# Reading an Antibody Interface: VH and VL Against a Chagasin-Domain Protein

The most distinctive residue at this site is an arginine on a target strand, paired in the starting model with two aspartates of the antibody light chain. The target is a proteinase inhibitor I42 chagasin domain-containing protein from Paracoccaceae; chagasin-family proteins are known as inhibitors of cysteine proteases. The binder is an antibody Fv, made of VH and VL, with residues numbered sequentially along each chain. All structures here are models, and every verdict on a change was computed, not measured at the bench.

Target sequence: MSGDILLSMGDAGGSVRVPAGGVVELRLPENPTTGYRWTLPPDSCTEMIEDRNAAPVDGAGVIAGVGAASERVFLFRLKGGAPLHLRLDLTRAWEEGAPPESRFEIELVPQ

Starting design: VH: QVQLQQSGADLVRPGASVKLSCTASGFTIKDLPIHWVKQRPEQGLEWIGRIFLIIGEIKYAPKFQDKATLTADTSSNTAYLQLSSLTSEDTAVYYCGRRQHINSWGQGTTLTVSS VL: DIVMTQSQKLMSTSVGDRVSITCKASQIVDDRLAWYQQKPGQSPKPLIYLTDFRYTGVPDRFTGSGSGTDFTLTINNVQSDDLADYFCLQDKQTPLTFGAGTKLELK

Predicted complex (target, then binder):
Amino acid sequence: MSGDILLSMGDAGGSVRVPAGGVVELRLPENPTTGYRWTLPPDSCTEMIEDRNAAPVDGAGVIAGVGAASERVFLFRLKGGAPLHLRLDLTRAWEEGAPPESRFEIELVPQ
Amino acid sequence: QVQLQQSGADLVRPGASVKLSCTASGFTIKDLPIHWVKQRPEQGLEWIGRIFLIIGEIKYAPKFQDKATLTADTSSNTAYLQLSSLTSEDTAVYYCGRRQHINSWGQGTTLTVSS
Amino acid sequence: DIVMTQSQKLMSTSVGDRVSITCKASQIVDDRLAWYQQKPGQSPKPLIYLTDFRYTGVPDRFTGSGSGTDFTLTINNVQSDDLADYFCLQDKQTPLTFGAGTKLELK
Repeated sequence: MSGDILLSMGDAGGSVRVPAGGVVELRLPENPTTGYRWTLPPDSCTEMIEDRNAAPVDGAGVIAGVGAASERVFLFRLKGGAPLHLRLDLTRAWEEGAPPESRFEIELVPQ
Repeated sequence: QVQLQQSGADLVRPGASVKLSCTASGFTIKDLPIHWVKQRPEQGLEWIGRIFLIIGEIKYAPKFQDKATLTADTSSNTAYLQLSSLTSEDTAVYYCGRRQHINSWGQGTTLTVSS
Repeated sequence: DIVMTQSQKLMSTSVGDRVSITCKASQIVDDRLAWYQQKPGQSPKPLIYLTDFRYTGVPDRFTGSGSGTDFTLTINNVQSDDLADYFCLQDKQTPLTFGAGTKLELK
């Protein structure tokens, strides 16, 4: 299943209209071997469909072997009619209280 | 609370270079695009460029390609605009701004280029 | 480059009036259009983004409309505090470009 809207790191800090009930595919760089993981907080206005790691869309990252950089893929459906302010933090589980290594923010506006 | 604090007013001579700063609080400059905008009373607002560190992208308006250099220091959470070979046409107020659609503006830095 | 044209440079109005400020793009910018208010000596204040979405704290008498190339900022029930310059911005493509502005003044 693929999303109606494809978003990546370059969309950070933007605002995007999404069809009502639309499916969003969000792809962010994540290297699991570093321990850093994106957290997408549960939200009553979203329905998670997929949460997985994948090779970059052009396939180049797969060549680097075990532990190579990959993309974290979140595939979710927007529910509700109000704008959603999406915020994901890149953190390590064992570093509770530490500032996130990175933050991804975007506003999703139902049409 | 999001804030962009710019360096103070500057008076410089033609031919010099200047480096203007924009320090962010309430967010990390690495994670969002930071823009620079020039304002002169008769010329209006002109987009100089943006620096977007997380994706490794720096873009300039063609008019400013040979005039402006955008850099940033993540350890101080500060973006910089360097202007070279200053002339009277560079006398203006310079703003920094954040996010794709510029939802927050610094207070502006007045640069005066005078002999 | 996308040229943003605000055809009226100056508009005179009275408190309580309804004013419409237009902005036209030389190319389609979809909904990637923002509006700003600026008073002398101050930085621009964001009003509206994505054509018709108000920022938090912006009074609802400010409304945005339009699509594609033709956009309008409407101020209902003008207040003396609304006397300022107003300009649009497209962020569909680089270079980002601004309209030249419309000054709103009291009759």

The arginine is target Arg17, which formed salt bridges with VL Asp31 and VL Asp52. Nearby, VL Tyr49 hydrogen-bonded to target Glu107. VH covered the glycine-rich loop at target Ala12 to Gly14, together with Met9, Gly10 and the strand around Ser102. Each variant below was compared with the working design, meaning the best found so far.

## 1. VH Ile54→Tyr

This mutation in CDR-H2 was tested alone, and the modelled interface deteriorated. Ile54 had rested against target Met9; Tyr54 kept that contact and added Ser102. Elsewhere, VH Lys30 lost its salt bridge with target Glu101, and VH Gln100 lost hydrogen bonds to the backbone of Ala12 and Gly13. The larger ring probably gained less locally than was given up around it. The working design stayed as it was.

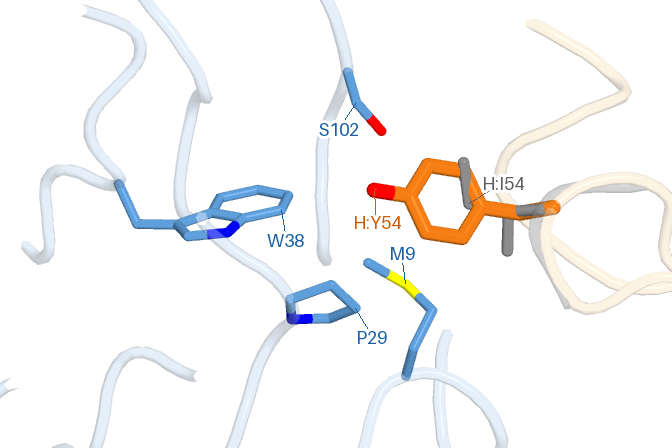
VH Ile54→Tyr beside target Met9, Pro29, Trp38 and Ser102, with the old side chain gray, the new one orange and the target residues blue. Each close-up shows one of several predicted models, with close polar atoms joined by dashes; only those that persist from model to model count as bonds in the text.

## 2. VH His101→Leu

With this single CDR-H3 mutation, the modelled interface neither improved nor deteriorated appreciably. His101 had made only marginal contact with target Gly13, Gly14 and Ser15, and Leu101 made no lasting contact at all. VL Arg32 gained a hydrogen bond to the backbone of target Ser15, while VH Arg99 lost its salt bridge with target Glu105. These two shifts may have offset each other. The working design kept His101.

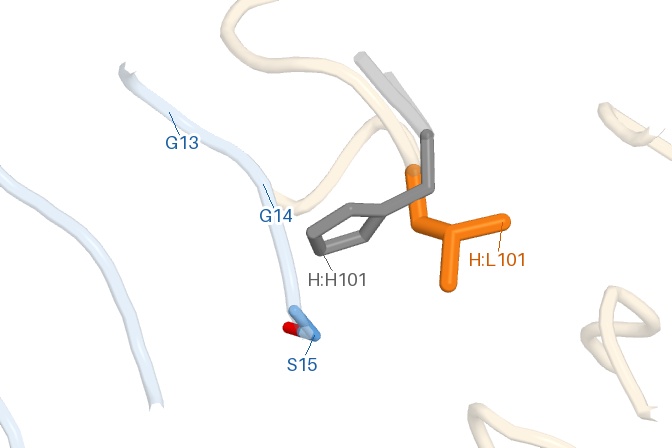
VH His101→Leu beside target Gly13, Gly14 and Ser15.

## 3. VH His101→Tyr

The same position was given an aromatic side chain, and the modelled interface deteriorated. Tyr101 sat more firmly than His101 against target Gly14 and Ser15. VH Lys30 also gained contact with target Ser102, and VL Arg32 gained a hydrogen bond to the backbone of Ser15. Against this, VH Gln100 lost its hydrogen bond to the backbone of target Ala12. The contacts alone don't clearly explain the result. His101 remained.

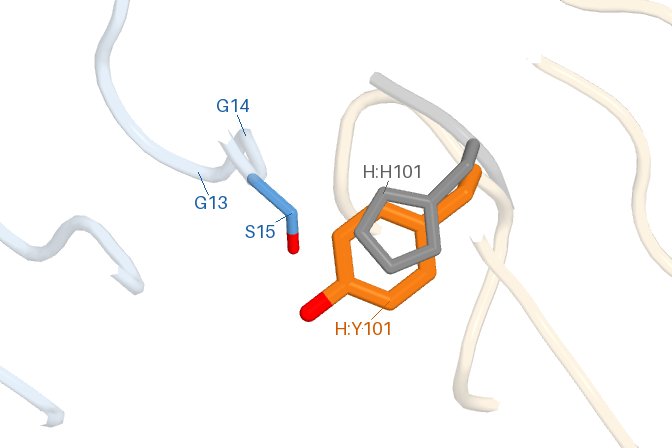
VH His101→Tyr beside target Gly13, Gly14 and Ser15.

## 4. VH Asp31→Asn/VH Phe52→Tyr/VH His101→Gln/VL Asp52→Gln

The modelled interface deteriorated sharply in this four-mutation variant, whose binding pose could not be predicted reliably. In the working design, VH Asp31 hydrogen-bonded to target Ser102 and to the backbone of Arg103, VH Phe52 lay against Gly10, and VL Asp52 held a salt bridge with Arg17. Replacing VL Asp52 with neutral Gln removed a charge that suited Arg17, a plausible contributor, but the four effects can't be separated. None was carried forward.

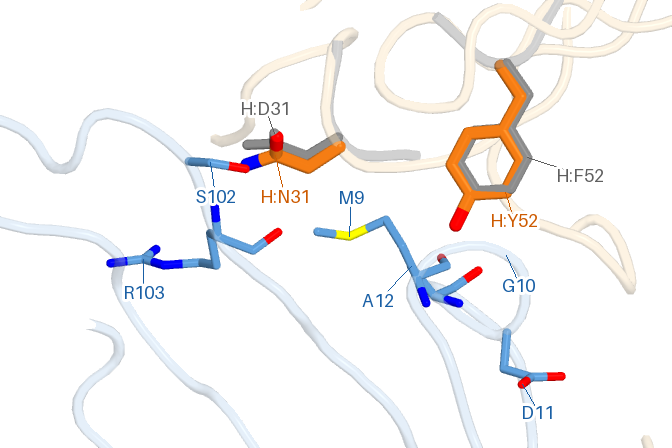
VH Asp31→Asn/Phe52→Tyr laid onto the earlier design's pose, with target Met9, Gly10, Asp11, Ala12, Ser102 and Arg103.

## 5. VH Leu32→Lys/VH Ile55→Arg/VL Asp31→Ser/VL Phe53→Gly

This variant also made the modelled interface deteriorate sharply, and no trustworthy placement emerged. VH Leu32 had covered target Ala12, VH Ile55 had covered Met9 and Gly10, and VL Phe53 had touched Pro83 and Val109. VL Asp31 had paired with Arg17. Putting charged Lys and Arg where apolar side chains had sat was probably unfavorable, though no single mutation can be blamed. The working design was unchanged.

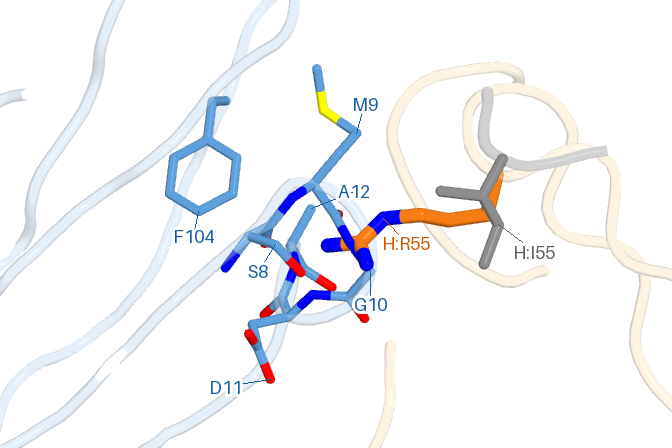
VH Ile55→Arg laid onto the earlier design's pose, with target Ser8, Met9, Gly10, Asp11, Ala12 and Phe104.

## 6. VH Gln100→Glu

Here one neutral side chain in CDR-H3 became acidic, and the modelled interface deteriorated. The side chain of Gln100 had hydrogen-bonded to the backbone of target Gly10 and Ala12; Glu100 lost both bonds, along with the packing against Gly13. Its own backbone bond with Gly13 survived, as did contact with Gly14. VL Arg32 gained a hydrogen bond to the backbone of Ser15. The neutral, polar amide probably suited this loop better than a negative charge. Gln100 stayed.

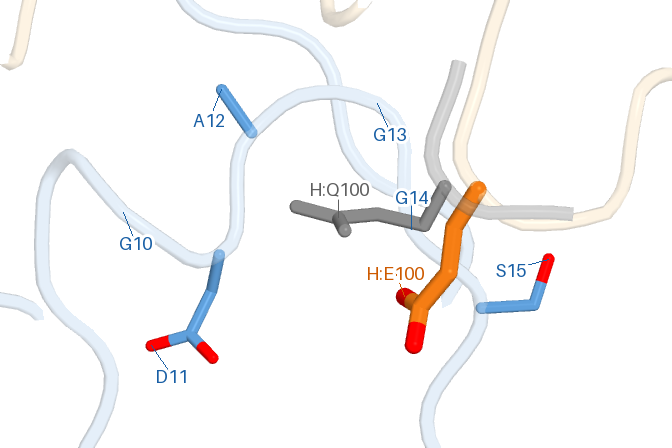
VH Gln100→Glu beside target Gly10, Asp11, Ala12, Gly13, Gly14 and Ser15.

## 7. VH Asp31→His/VH Ile55→Leu/VL Tyr49→Val/VL Asp52→Glu

Together these mutations caused a sharp deterioration of the modelled interface, again without a dependable pose. They altered VH Asp31 at target Ser102 and Arg103, VH Ile55 at Met9 and Gly10, VL Asp52 at Arg17, and VL Tyr49, a framework residue that touched Ser15 and Glu107 and hydrogen-bonded to Glu107. Val can't replace that side-chain hydrogen bond, which may be part of the explanation. The combination hides individual effects, and nothing was kept.

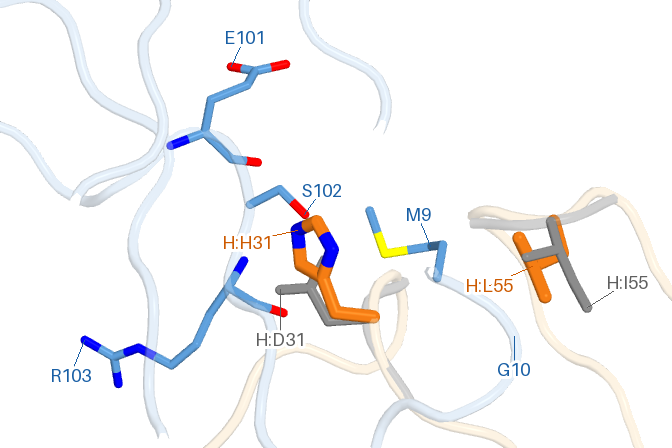
VH Asp31→His/Ile55→Leu laid onto the earlier design's pose, with target Met9, Gly10, Glu101, Ser102 and Arg103.

## 8. VL Phe53→His

For this CDR-L2 mutation, the modelled interface stayed about level. Phe53 had lain against target Pro83 and Val109, at the edge of the VL contact area; His53 kept Pro83 but lost Val109. Contact with Val109 through this side chain therefore seems to have mattered little. The variant offered no advance, so Phe53 remained in the working design.

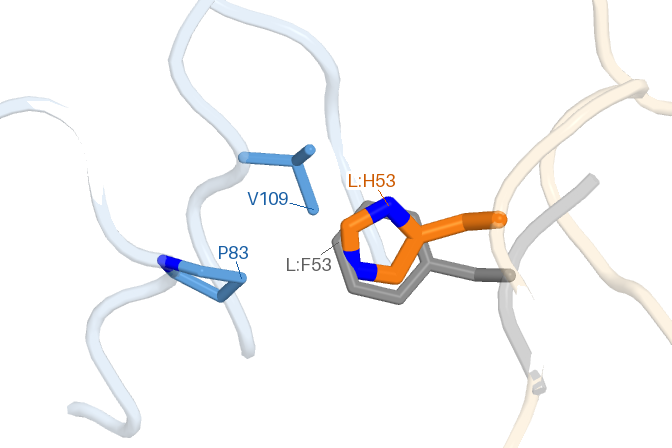
VL Phe53→His beside target Pro83 and Val109.

## 9. VH Phe52→Tyr/VH Ile54→Met

These two CDR-H2 mutations look modest, yet the modelled interface deteriorated sharply and its pose became uncertain. Phe52 had covered target Gly10, and Ile54 had covered Met9. Tyr adds a hydroxyl to Phe, while Met is a flexible apolar replacement for Ile. Without a reliable pose, the contacts can't explain the size of the drop or show which mutation caused it. Both original residues stayed.

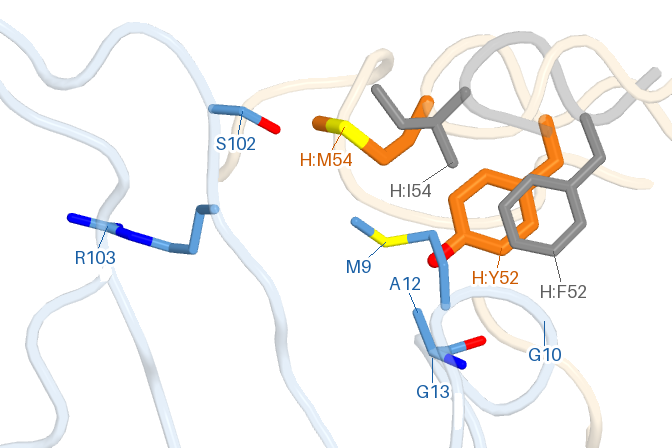
VH Phe52→Tyr/Ile54→Met beside target Met9, Gly10, Ala12, Gly13, Ser102 and Arg103.

## 10. VH Arg99→His/VH Gln100→Ile

Changing these CDR-H3 neighbors led to a sharp deterioration in the modelled interface, and the pose was not predicted with confidence. Arg99 had hydrogen-bonded to the backbone of target Gly13 and formed a salt bridge with Glu105. Gln100 had reached the backbone of Gly10 and Ala12. An Ile side chain can't make hydrogen bonds, so its arrival probably hurt, but the share due to Arg99→His is unknown. The working design held.

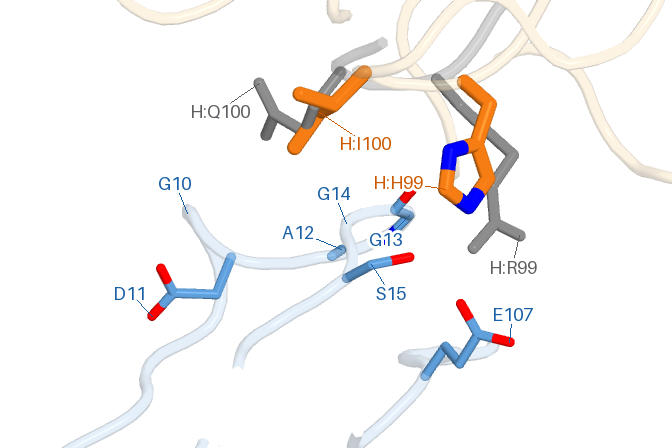
VH Arg99→His/Gln100→Ile beside target Gly10, Asp11, Ala12, Gly13, Gly14, Ser15 and Glu107.

## 11. VH Ile54→Tyr/VH His101→Leu/VH Ile102→Tyr/VL Tyr55→His

The modelled interface improved, and all four mutations entered the working design. Leu101 now lay against target Gly13, His85, Glu105, Ile106 and Glu107, with a backbone hydrogen bond to Gly13. Tyr102, where Ile had made no steady contact, packed against and hydrogen-bonded to His85. Tyr54 touched Met9 and Ser102; VL position 55 made no contact before or after.

VH Phe52 gained Met9, and VL Arg32 gained a bond to the backbone of Ser15. Salt bridges from VH Lys30 to Glu101 and from VH Arg99 to Glu105 were lost, as was VH Ile55's contact with Gly10. The new CDR-H3 contacts probably outweighed these losses. Tyr54 and Leu101 had brought no gain alone, and Tyr102 was not isolated, so the credit belongs to the set.

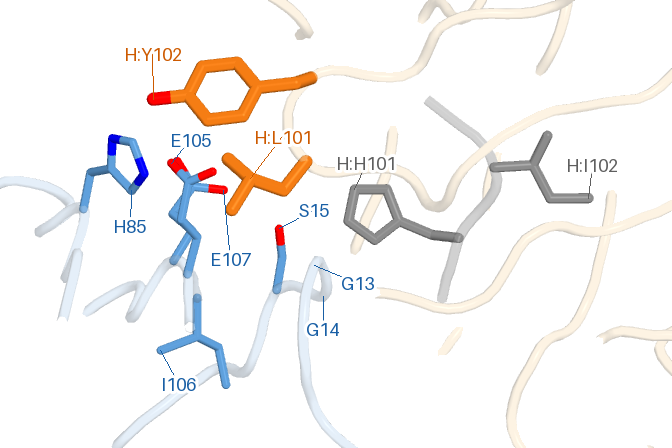
VH His101→Leu/Ile102→Tyr, with the old binder laid onto the new pose, beside target Gly13, Gly14, Ser15, His85, Glu105, Ile106 and Glu107.

## 12. VL Asp31→Glu/VL Tyr49→Trp

In this VL pair, the modelled interface deteriorated. Glu31 preserved the salt bridge with target Arg17 and added packing against it. Trp49, however, gave up Tyr49's hydrogen bond and packing with Glu107, leaving only a light touch on Ser15. The loss at position 49 is the likelier cause, although the mutations were not separated. Asp31 and Tyr49 were retained.

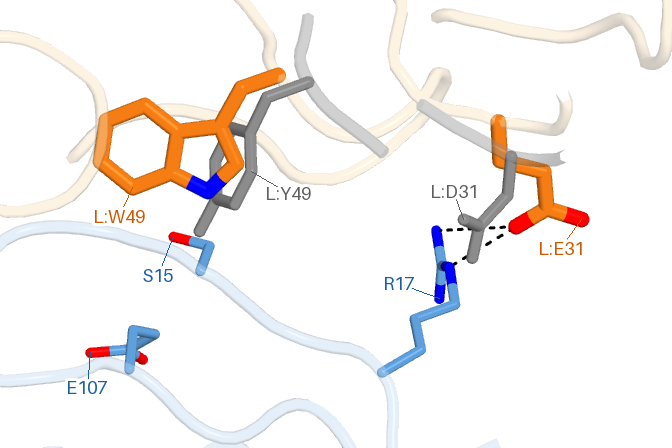
VL Asp31→Glu/Tyr49→Trp beside target Ser15, Arg17 and Glu107.

## 13. VH Asp31→Glu

This CDR-H1 mutation kept the charge and lengthened the side chain; the modelled interface deteriorated. Glu31 still touched target Ser102 and Arg103 and still hydrogen-bonded to the backbone of Arg103, but the bond to Ser102 was gone. VH Lys30 also lost its hydrogen bond to the backbone of Glu101, while VH Tyr102 gained contact with Glu105. The shorter acid probably fitted better here. Asp31 stayed.

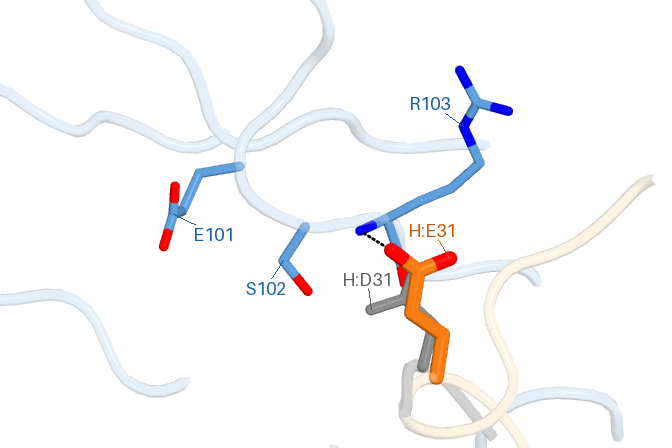
VH Asp31→Glu beside target Glu101, Ser102 and Arg103.

## 14. VH Asp31→Ser/VL Arg32→Pro

A sharp deterioration of the modelled interface followed this pair. Ser31 kept only faint contact with target Ala12, Ser102 and Arg103, losing Asp31's hydrogen bonds. Pro32 lost Arg32's bond to the backbone of Ser15. VH Lys30 exchanged its hydrogen bond to the backbone of Glu101 for a salt bridge with that residue, and VH Tyr54 gained Pro29, but VH Phe52 lost Gly10 and VH Leu101 lost its backbone bond with Gly13. Lost polar contacts on both chains probably contributed, in unknown proportions. Neither mutation was kept.

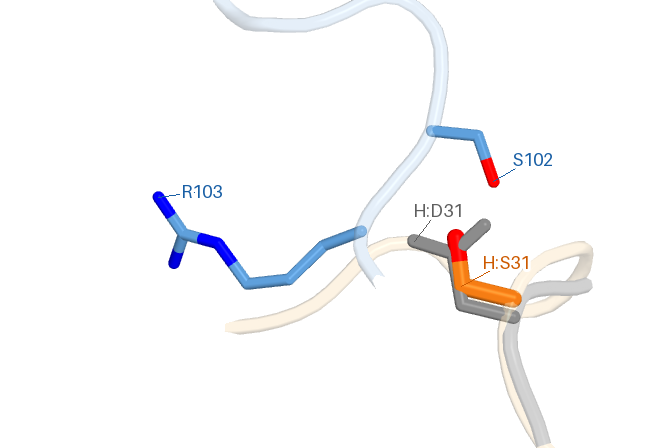
VH Asp31→Ser beside target Ser102 and Arg103.

## 15. VH Leu32→Phe/VH Gly56→Asp

The modelled interface improved with this pair, which joined the working design. Leu32 had covered target Ala12; Phe32 covered Ala12, Gly13 and Glu105. Position 56 made no steady contact with either residue. The broader aromatic surface of Phe32 is the more likely source of the gain, but Asp56 was never tested apart from it.

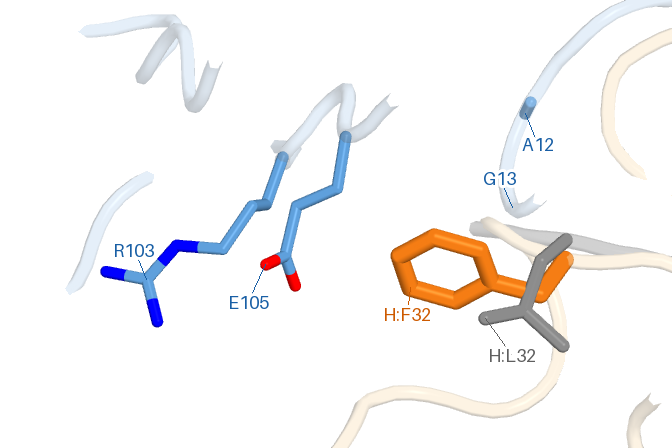
VH Leu32→Phe beside target Ala12, Gly13, Arg103 and Glu105.

## 16. VL Phe53→Val

Shrinking this side chain improved the modelled interface, and Val53 was carried forward. Phe53 had by now lain against target Arg17, Pro83 and Val109, whereas Val53 only grazed Arg17 and Val109. Fewer contacts accompanied a better prediction, so the contacts don't explain the gain. At most, they suggest that a large ring was not needed here.

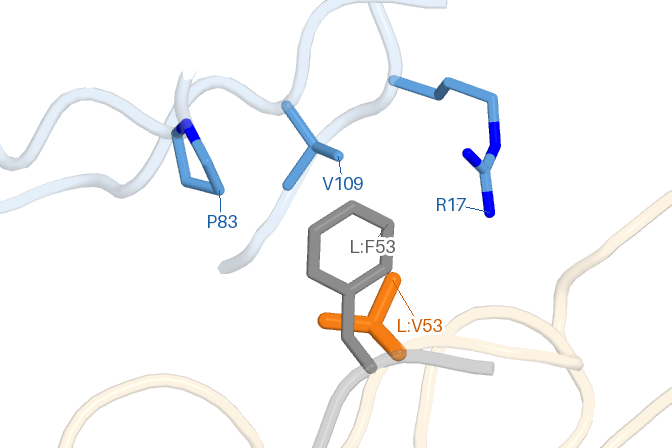
VL Phe53→Val beside target Arg17, Pro83 and Val109.

## 17. VH Tyr54→His/VL Leu50→Arg

With one mutation in each chain, the modelled interface deteriorated sharply. His54 kept target Met9 and hydrogen-bonded to Ser102. Arg50 gained a hydrogen bond to the backbone of Ser15 and kept its own backbone bond to Arg17, but lost Leu50's contacts with Val16 and Val109. VL Arg32 lost its bond to the backbone of Ser15. Adding positive charge near target Arg17 was probably unfavorable, though the pair was not split. The working design stayed put.

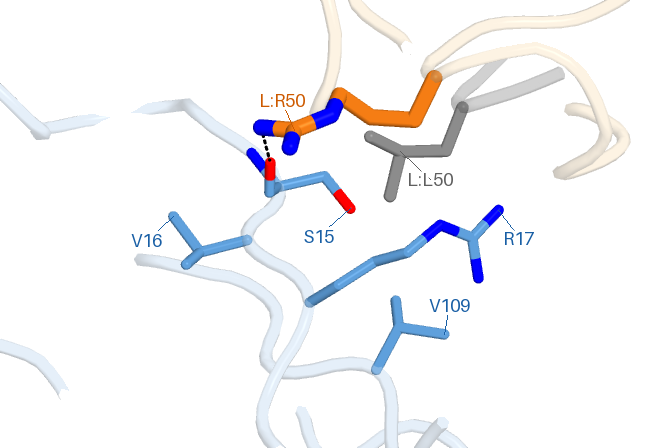
VL Leu50→Arg beside target Ser15, Val16, Arg17 and Val109.

## 18. VH Phe52→Gln/VH Gln100→Thr/VL Tyr49→Lys/VL Val53→Trp

The modelled interface deteriorated sharply under these four mutations, and the pose was again unreliable. Phe52 had covered target Met9, Gly10 and Ala12. Gln100 had touched Gly14 and Ser15 and hydrogen-bonded to the backbone of Ser15. Tyr49 had engaged Ser15 and Glu107, while Val53 had made slight contact with Arg17 and Val109. Polar Gln was probably a poor substitute for Phe52 against Met9, but the other changes may matter as much. All four were dropped.

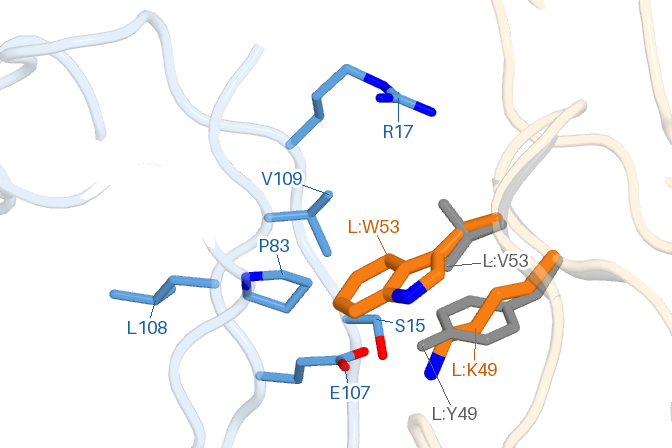
VL Tyr49→Lys/Val53→Trp laid onto the earlier design's pose, with target Ser15, Arg17, Pro83, Glu107, Leu108 and Val109.

## The best design

The overall best was the variant from section 16. It combined VH Leu32→Phe/Ile54→Tyr/Gly56→Asp/His101→Leu/Ile102→Tyr with VL Phe53→Val/Tyr55→His, and its modelled interface improved greatly over the starting design.

Final design: VH: QVQLQQSGADLVRPGASVKLSCTASGFTIKDFPIHWVKQRPEQGLEWIGRIFLYIDEIKYAPKFQDKATLTADTSSNTAYLQLSSLTSEDTAVYYCGRRQLYNSWGQGTTLTVSS VL: DIVMTQSQKLMSTSVGDRVSITCKASQIVDDRLAWYQQKPGQSPKPLIYLTDVRHTGVPDRFTGSGSGTDFTLTINNVQSDDLADYFCLQDKQTPLTFGAGTKLELK

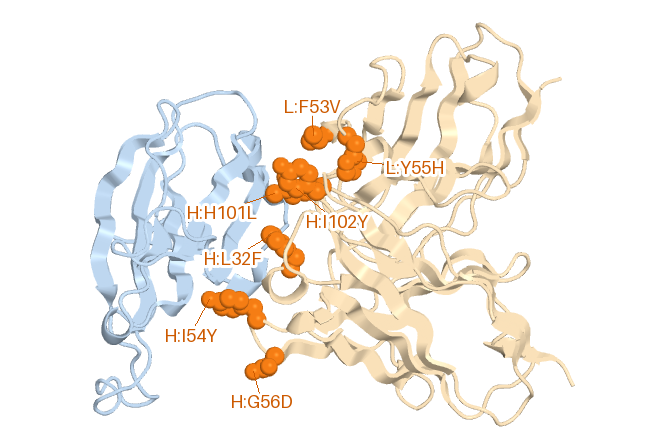
The whole final complex, with the target pale blue, the binder pale orange and the side chains that differ from the start as orange spheres.

## What this target wants from a binder

Around target Arg17, the predictions favored acidic side chains at VL 31 and 52. Glu31 kept the salt bridge, but no change at either position was tested alone. Tyr at VL 49 served Ser15 and Glu107, and every variant that replaced it did worse, always alongside other mutations. Apolar Leu50 and polar Arg32 completed the VL contacts, with similar doubt. VL 53 tolerated His and did better with Val, so bulk there was unnecessary.

On VH, Asp31 suited Ser102 and the backbone of Arg103; even Glu, tested alone, was worse. Gln100 suited the glycine-rich loop, where Glu alone was also worse. The predictions favored apolar or aromatic side chains facing Met9 through Ala12: Phe32, Phe52, Tyr54 and Ile55. Leu101 and Tyr102 added contacts around His85, although Tyr54 and Leu101 showed their benefit only in combination.

The predictions advised against charged side chains in apolar contacts, added positive charge near Arg17, and the loss of side chains that hydrogen-bond to the target backbone. Much of that advice rests on combined mutations, so single changes at VH 52, VH 102, VL 49 and VL 52 would be the most instructive next tests.